User: What chemical problem does this site pose for an antibody?

Expert: The site, on a methionine–tRNA ligase from Candidatus Shapirobacteria, mixes acidic and basic side chains with hydrophobic ones across loops and strands. A binder has to cover the greasy parts without stranding a charge.

User: Here are the sequences, numbered sequentially along each chain.

Target: MDQIKYDDFAKVEFLVGEIKEAIEVEGSDKLLRLQVDFGEENLRTVFSGIKKWYKPEEIVGKKTVFVTNISPRKIMGEESQAMIFGAEDESGENMSMLLLDKDLPVGSKVF

Starting Fv: VH: EVQLVESGGGLVQPGGSLRLSCAASGYTSSDNNYHWVRQAPGKGLEWIGGILPFFGDTIFSPKFKGRFTISADTSKNTAYLQMNSLRAEDTAVYYCARENDESDIAYWGQGTLVTVSS VL: DIQMTQSPSSLSASVGDRVTITCRASSSVSSDDLHWYQQKPGKAPKLLIYSYRYRASGVPSRFSGSRSGTDFTLTISSLQPEDFATYYCQQEFLKVTFGQGTKVEIK

Predicted complex (target, then binder):
Amino acid sequence: MDQIKYDDFAKVEFLVGEIKEAIEVEGSDKLLRLQVDFGEENLRTVFSGIKKWYKPEEIVGKKTVFVTNISPRKIMGEESQAMIFGAEDESGENMSMLLLDKDLPVGSKVF
Amino acid sequence: EVQLVESGGGLVQPGGSLRLSCAASGYTSSDNNYHWVRQAPGKGLEWIGGILPFFGDTIFSPKFKGRFTISADTSKNTAYLQMNSLRAEDTAVYYCARENDESDIAYWGQGTLVTVSS
Amino acid sequence: DIQMTQSPSSLSASVGDRVTITCRASSSVSSDDLHWYQQKPGKAPKLLIYSYRYRASGVPSRFSGSRSGTDFTLTISSLQPEDFATYYCQQEFLKVTFGQGTKVEIK
Repeated sequence: MDQIKYDDFAKVEFLVGEIKEAIEVEGSDKLLRLQVDFGEENLRTVFSGIKKWYKPEEIVGKKTVFVTNISPRKIMGEESQAMIFGAEDESGENMSMLLLDKDLPVGSKVF
Repeated sequence: EVQLVESGGGLVQPGGSLRLSCAASGYTSSDNNYHWVRQAPGKGLEWIGGILPFFGDTIFSPKFKGRFTISADTSKNTAYLQMNSLRAEDTAVYYCARENDESDIAYWGQGTLVTVSS
Repeated sequence: DIQMTQSPSSLSASVGDRVTITCRASSSVSSDDLHWYQQKPGKAPKLLIYSYRYRASGVPSRFSGSRSGTDFTLTISSLQPEDFATYYCQQEFLKVTFGQGTKVEIK
């Protein structure tokens, strides 16, 4: 596995976002569609393959970590504008979002 | 040059099953979505569903969810459509299609005919 | 769900005619999400116009697309013999939806 330089790491933007809405994607077994507040003028739409581990009602209102400068990817004509950051065990049976230990405002930088 | 080749079509009895394959070549990215689209004789195009390799997920038209399954083998650059409990109305040409890097459904195979008949 | 209604369902035209085909979305969507396809008998569909206005590679300049609100228009400025085909609009919003098609026939 190749080492990266700090300049490479510094290219990625991680921000705290609050999940304001979450719904299941009709016809999908894995995707939730999220509306996420980063302290910007508008909420961002984020698609995430976490339905196996989380129901929408469990995650609305949570603040978690997102990659926010990933190139948008269209999901059936709608752009996904960030990527949720998470951890999973080796088996892939268990997954967790990365929650904040202390409360911080949306849009706080993660480093 | 991107090419898609469907295979696995043929004659099947009602209630039967069939698995279609779509072999892709000439493109280096494994993340581009695949779509299955069918066309009954004399009818229009009908989207069945797609597989989103980046998310590891499939999205189906509600009409087909439950009877049909879409999968992919990224190491073989191949998508699959598993069709179960086939009915006469499933008789159609089945197309495999793939998105370009701009997410347009730009690459199409020539289709494979599935006939469901006694 | 978004429905795409094409009109007309079919038309007859002569070589050299200007042809217009309309696709109406049932609700407002991103303009980048509508595309046009050409399908000749016995052949797979071919992407013609993407993002409602841009010609795909190799598509002749007589093909153009435009938008007014939820109405999208495909125009063929001077119909050629090879343009007799069925044309589909296609939209993506969580799902892929095709219009029912417009068959362009020789008069």

What evidence do we have?

Expert: All structures and outcomes here are predictions, with no measured affinities behind them. Each design is compared with the best so far, the baseline.

User: The first swap is VH F54L in CDR-H2. How does it compare with the start?

Expert: The starting Fv has no reliable placement, so Phe54's partners are unknown. The variant is predicted to bind worse. Its placement is uncertain too, leaving no contacts to explain why.

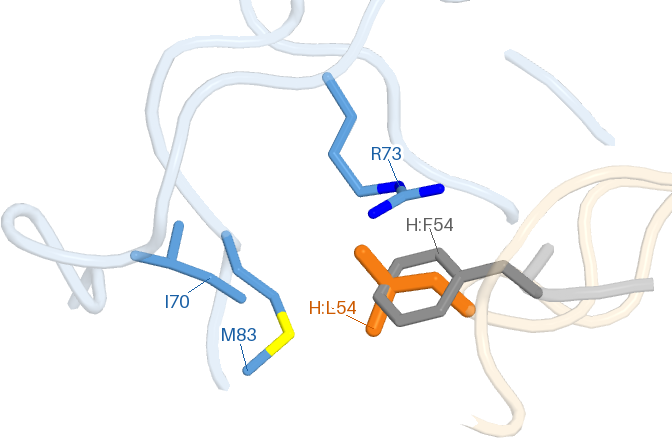
VH F54L near target Ile70, Arg73 and Met83, with the old side chain gray, the new one orange and target residues blue. Throughout, dashed lines are the polar contacts of just the one model drawn; the text counts only contacts that most of the models share.

User: Is binding enhanced by VH G56D in CDR-H2 with VL F93H in CDR-L3, whose original contacts are also unknown?

Expert: Yes, predicted binding is enhanced, and this becomes the baseline. Asp56 makes a salt bridge and a backbone hydrogen bond with target Lys30, while His93 grazes target Met76 and Glu78. The charge pair plausibly anchors the loop, though neither swap is tested alone.

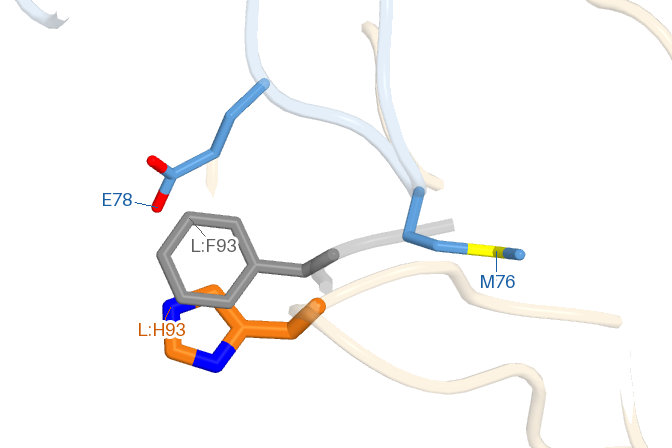
VL F93H beside target Met76 and Glu78.

User: Next come VH D56L, VH D57S and VL L94V. Stronger or weaker?

Expert: Asp56 pairs with target Lys30, and Asp57 hydrogen-bonds to target Ser28 while lying against Lys30 and Leu31. Leu94 rests on target Phe47 and Glu78, its backbone bonded to Met76's. The prediction is much weaker binding, with no dependable placement. Removing both acids beside a lysine is a likely cost, but Val94 may contribute.

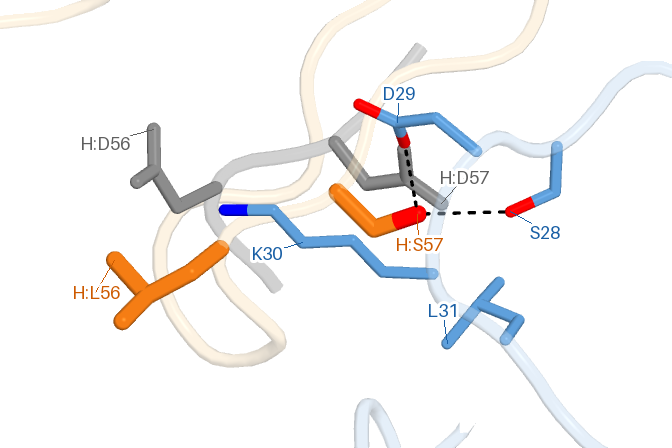
VH D56L and D57S by target Ser28, Asp29, Lys30 and Leu31.

User: How does VH D56N with VL E92D compare? Asp56 holds target Lys30, and Glu92 in CDR-L3 lies against target Met76.

Expert: It is predicted to bind worse, and its position is unresolved. Asparagine cannot form a salt bridge, and aspartate offers methionine less carbon surface than glutamate does. Either could matter.

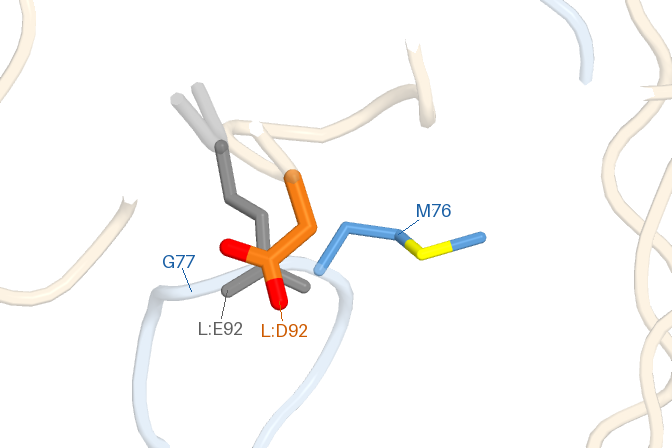
VL E92D near target Met76 and Gly77.

User: Does VH D57R with VL L94V enhance binding? These replace the partners of target Ser28 and Phe47.

Expert: No, predicted binding is greatly diminished, and the complex cannot be modelled reliably. Arginine may be repelled by target Lys30, but both large drops so far also include Val94.

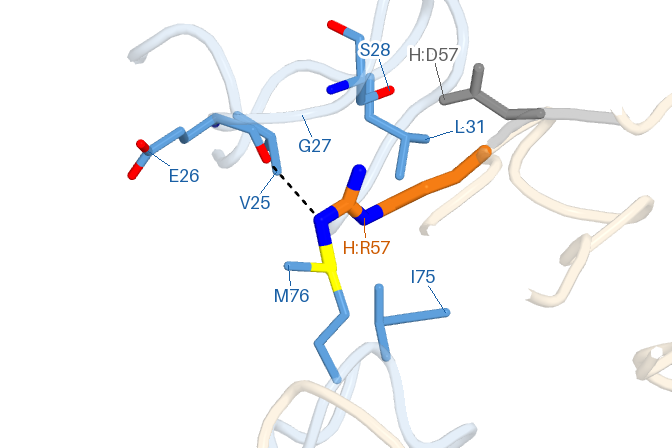
VH D57R among target residues including Glu26, Ser28 and Leu31.

User: VH Ser103 in CDR-H3 sits against target Lys74. Is S103R a stronger or weaker binder?

Expert: A weaker one in the predictions, with no trustworthy arrangement. A long cation probably suits this spot poorly, given target Lys74 and neighboring Arg73.

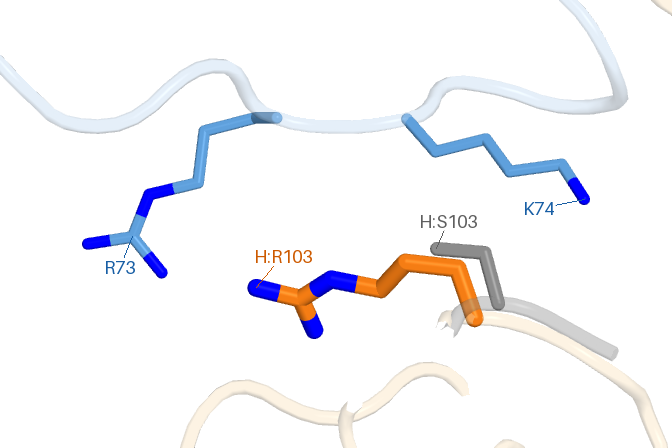
VH S103R near target Arg73 and Lys74.

User: How do VH D31G, VH L52H and VL D33Y fare together?

Expert: Asp31 in CDR-H1 forms a salt bridge with target Arg73, Leu52 in CDR-H2 brushes target Leu31, Ile75 and Met76, and Asp33 in CDR-L1 touches target Gly77. The design is predicted to bind worse, and its docking is uncertain. The lost charge pair or a crowding tyrosine could be responsible, but the effects cannot be separated.

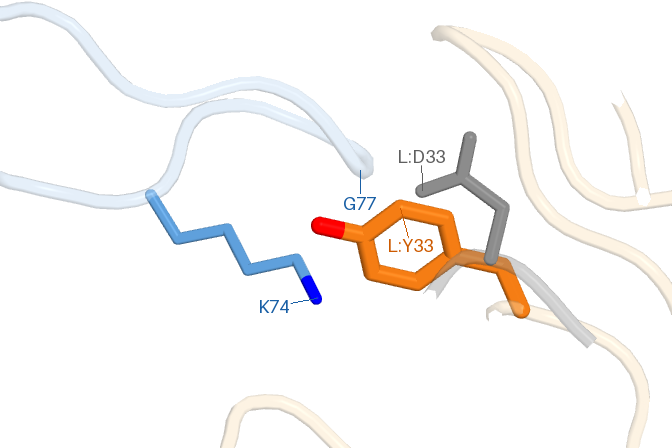
VL D33Y near target Lys74 and Gly77.

User: Is binding enhanced by VH D57E, VH S103R and VL E92Q? The old residues meet target Ser28, Lys74 and Met76, respectively.

Expert: No, it is predicted to fall sharply, leaving no reliable contacts. The drop exceeds that of Arg103 alone, suggesting that the longer acid at 57, the amide at 92, or both add a cost.

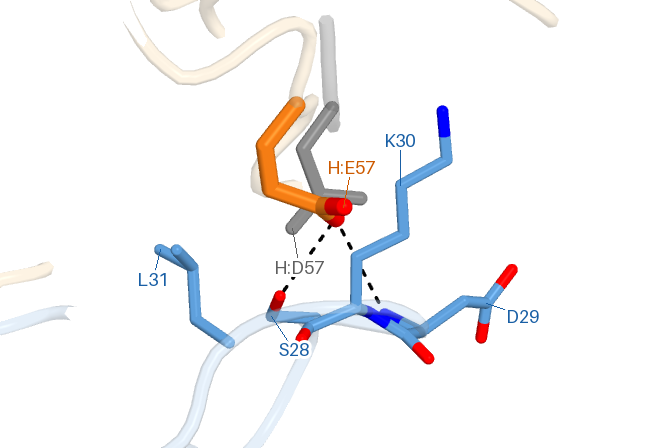
VH D57E beside target Ser28, Asp29, Lys30 and Leu31.

User: Back at the serine facing target Lys74, is VH S103T stronger or weaker?

Expert: Neither; modelled binding is about equivalent, so the baseline stays. Thr103 only skims Lys74, while VH Leu52 settles against target Ile75. A small neutral residue seems tolerated here.

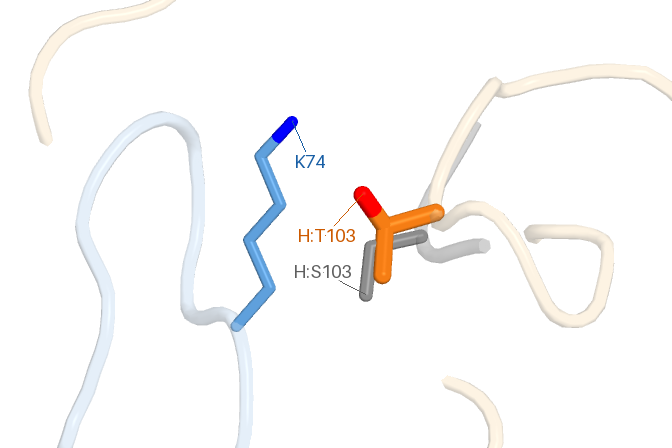
VH S103T beside target Lys74.

User: How does VL E92I compare, replacing the glutamate against target Met76?

Expert: It is predicted to bind better and becomes the baseline. Ile92 still contacts Met76, and a hydrocarbon probably suits methionine better than an acid or amide. Elsewhere, VH Phe55 meets target Arg73, and VL His93 leans on and hydrogen-bonds to target Glu78. VH Ile59 loses its packing with target Met76, as does VL Asp33 with Gly77.

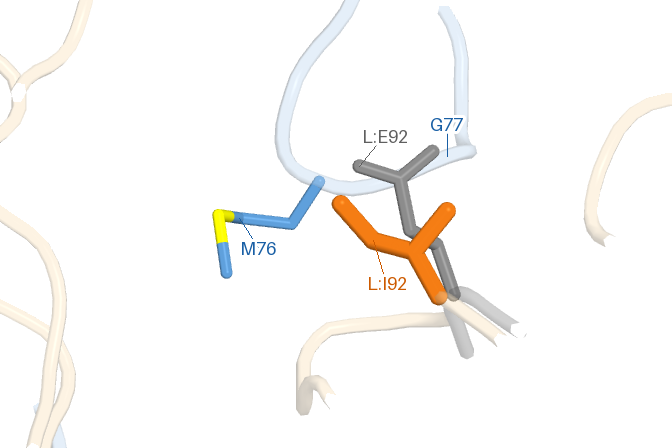
VL E92I near target Met76 and Gly77.

User: VL Leu94 touches target Phe47 and shares a backbone hydrogen bond with Met76. Does L94I enhance binding?

Expert: No, predicted binding is diminished. Ile94 keeps both interactions, but VL His93 loses its hydrogen bond to target Glu78. Branching next to the backbone may disturb the loop, which would also fit the valine designs.

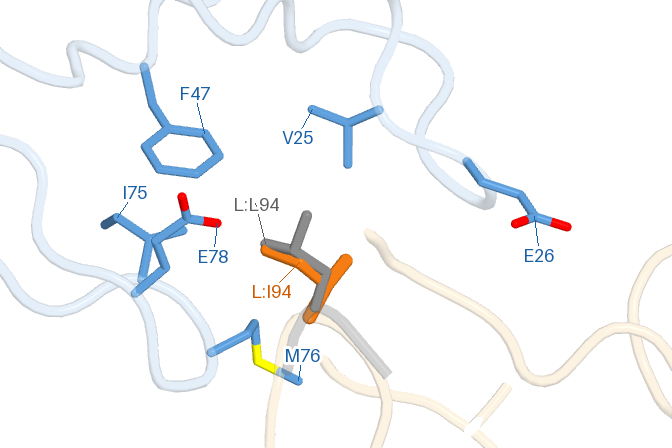
VL L94I among target residues including Phe47, Met76 and Glu78.

User: VL Asp33 now only grazes target Gly77. Is D33N stronger or weaker?

Expert: Stronger, by prediction, and it is carried forward. Asn33 nestles against Gly77 and hydrogen-bonds to its backbone and to target Lys74. The amide can donate as well as accept hydrogen bonds, which probably fits better than the acid.

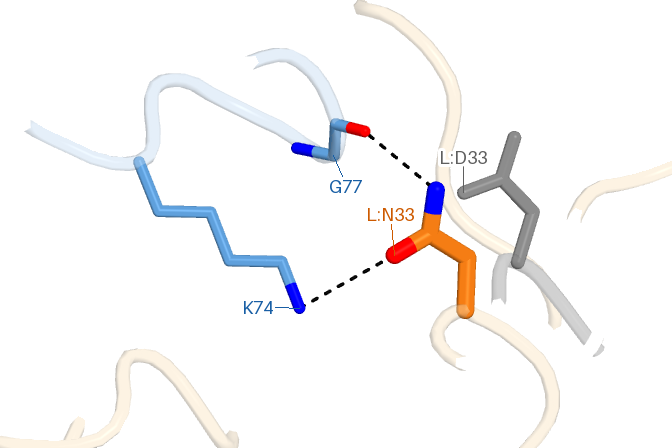
VL D33N beside target Lys74 and Gly77.

User: How does the combination of VH T58A, VH S103A and VL Y54N compare?

Expert: Thr58 in CDR-H2 brushes target Gly27, Ser28 and Asp29, Ser103 touches target Lys74, and Tyr54 in CDR-L2 has no lasting partner. The design is predicted to bind better, so all three are kept. The new residues show the same contacts as the old, leaving the gain unexplained.

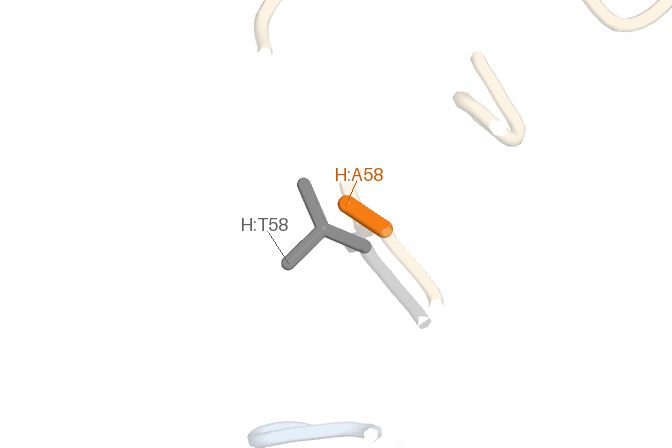
VH T58A, with no target residue close enough to draw.

User: Do VH T28I, H35W and P53I enhance binding? His35 in CDR-H1 lies against target Met76, while Thr28 and Pro53 make no consistent contact.

Expert: Yes, the predictions favor this set, making it the baseline. Trp35 stays on Met76, neither isoleucine engages the target steadily, and VH Lys65 gains contact with target Gly27. The larger ring may cover methionine better, though the other swaps could reshape the loops.

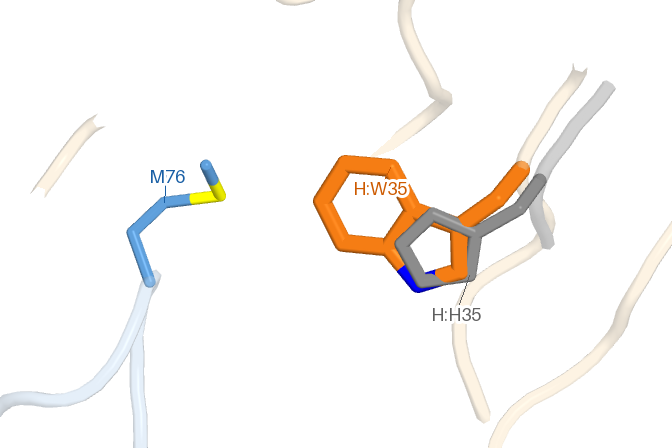
VH H35W beside target Met76.

User: Is VH E102N with VL L94R and K95L stronger or weaker?

Expert: Glu102 in CDR-H3 skims target Lys74, Leu94 holds target Phe47 and the Met76 backbone, and Lys95 forms a salt bridge with target Glu26. Predicted binding is about equivalent, so the baseline stays. Arg94 gives up leucine's contacts but takes over the salt bridge, Leu95 rests against Glu26, and Asn102 still skims Lys74. Gains and losses may cancel.

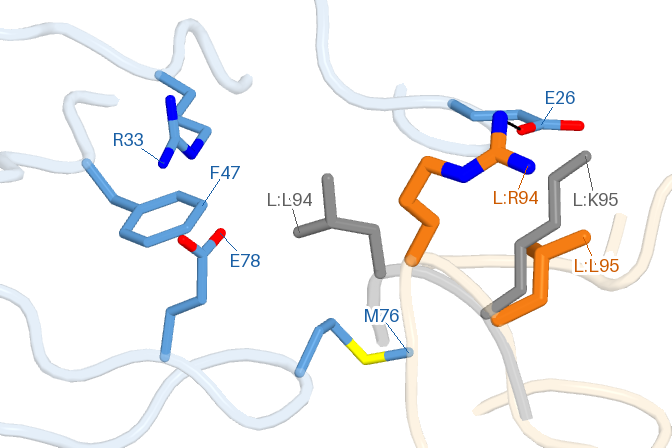
VL L94R and K95L near target residues including Glu26, Phe47 and Met76.

User: Which design is best overall?

Expert: The one combining VH T28I, H35W, P53I, G56D, T58A and S103A with VL D33N, Y54N, E92I and F93H. It is predicted to bind far better than the start, with a confidently modelled interface.

Final Fv: VH: EVQLVESGGGLVQPGGSLRLSCAASGYISSDNNYWWVRQAPGKGLEWIGGILIFFDDAIFSPKFKGRFTISADTSKNTAYLQMNSLRAEDTAVYYCARENDEADIAYWGQGTLVTVSS VL: DIQMTQSPSSLSASVGDRVTITCRASSSVSSDNLHWYQQKPGKAPKLLIYSYRNRASGVPSRFSGSRSGTDFTLTISSLQPEDFATYYCQQIHLKVTFGQGTKVEIK

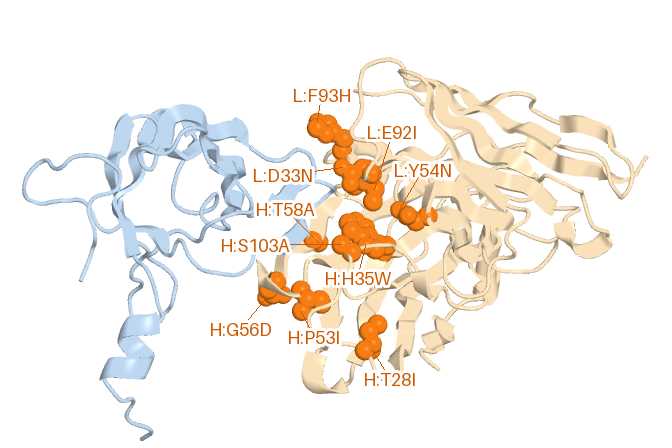
The final complex, with the target pale blue, the binder pale orange and side chains that differ from the start as orange spheres.

User: What does this target want from a binder?

Expert: The predictions favor hydrophobic cover for target Met76, supplied by VH Trp35, Trp47 and Ile59 and VL Ile92. VL Leu94 adds a backbone bond there and contacts target Phe47. VH Phe55 covers target Leu31, Phe47 and Ile75, while VH Phe54 lies against Arg73.

Around these, the favored design pairs opposite charges: VH Asp31 with target Arg73, VH Asp56 with Lys30, VH Lys65 with Asp29, and VL Lys95 with Glu26. Hydrogen bonds run from VH Asp57 to target Ser28 and Lys30, from the VH Phe60 backbone to Gly27, and from VL Asn33 to Lys74 and Gly77.

The predictions favor keeping VH 103 small and neutral, and avoiding arginine there, leucine at VH 54, acids at VL 33 and 92, and beta-branching at VL 94. Replacing VH Asp56 or Asp57 also looks risky, though that evidence comes only from combined swaps.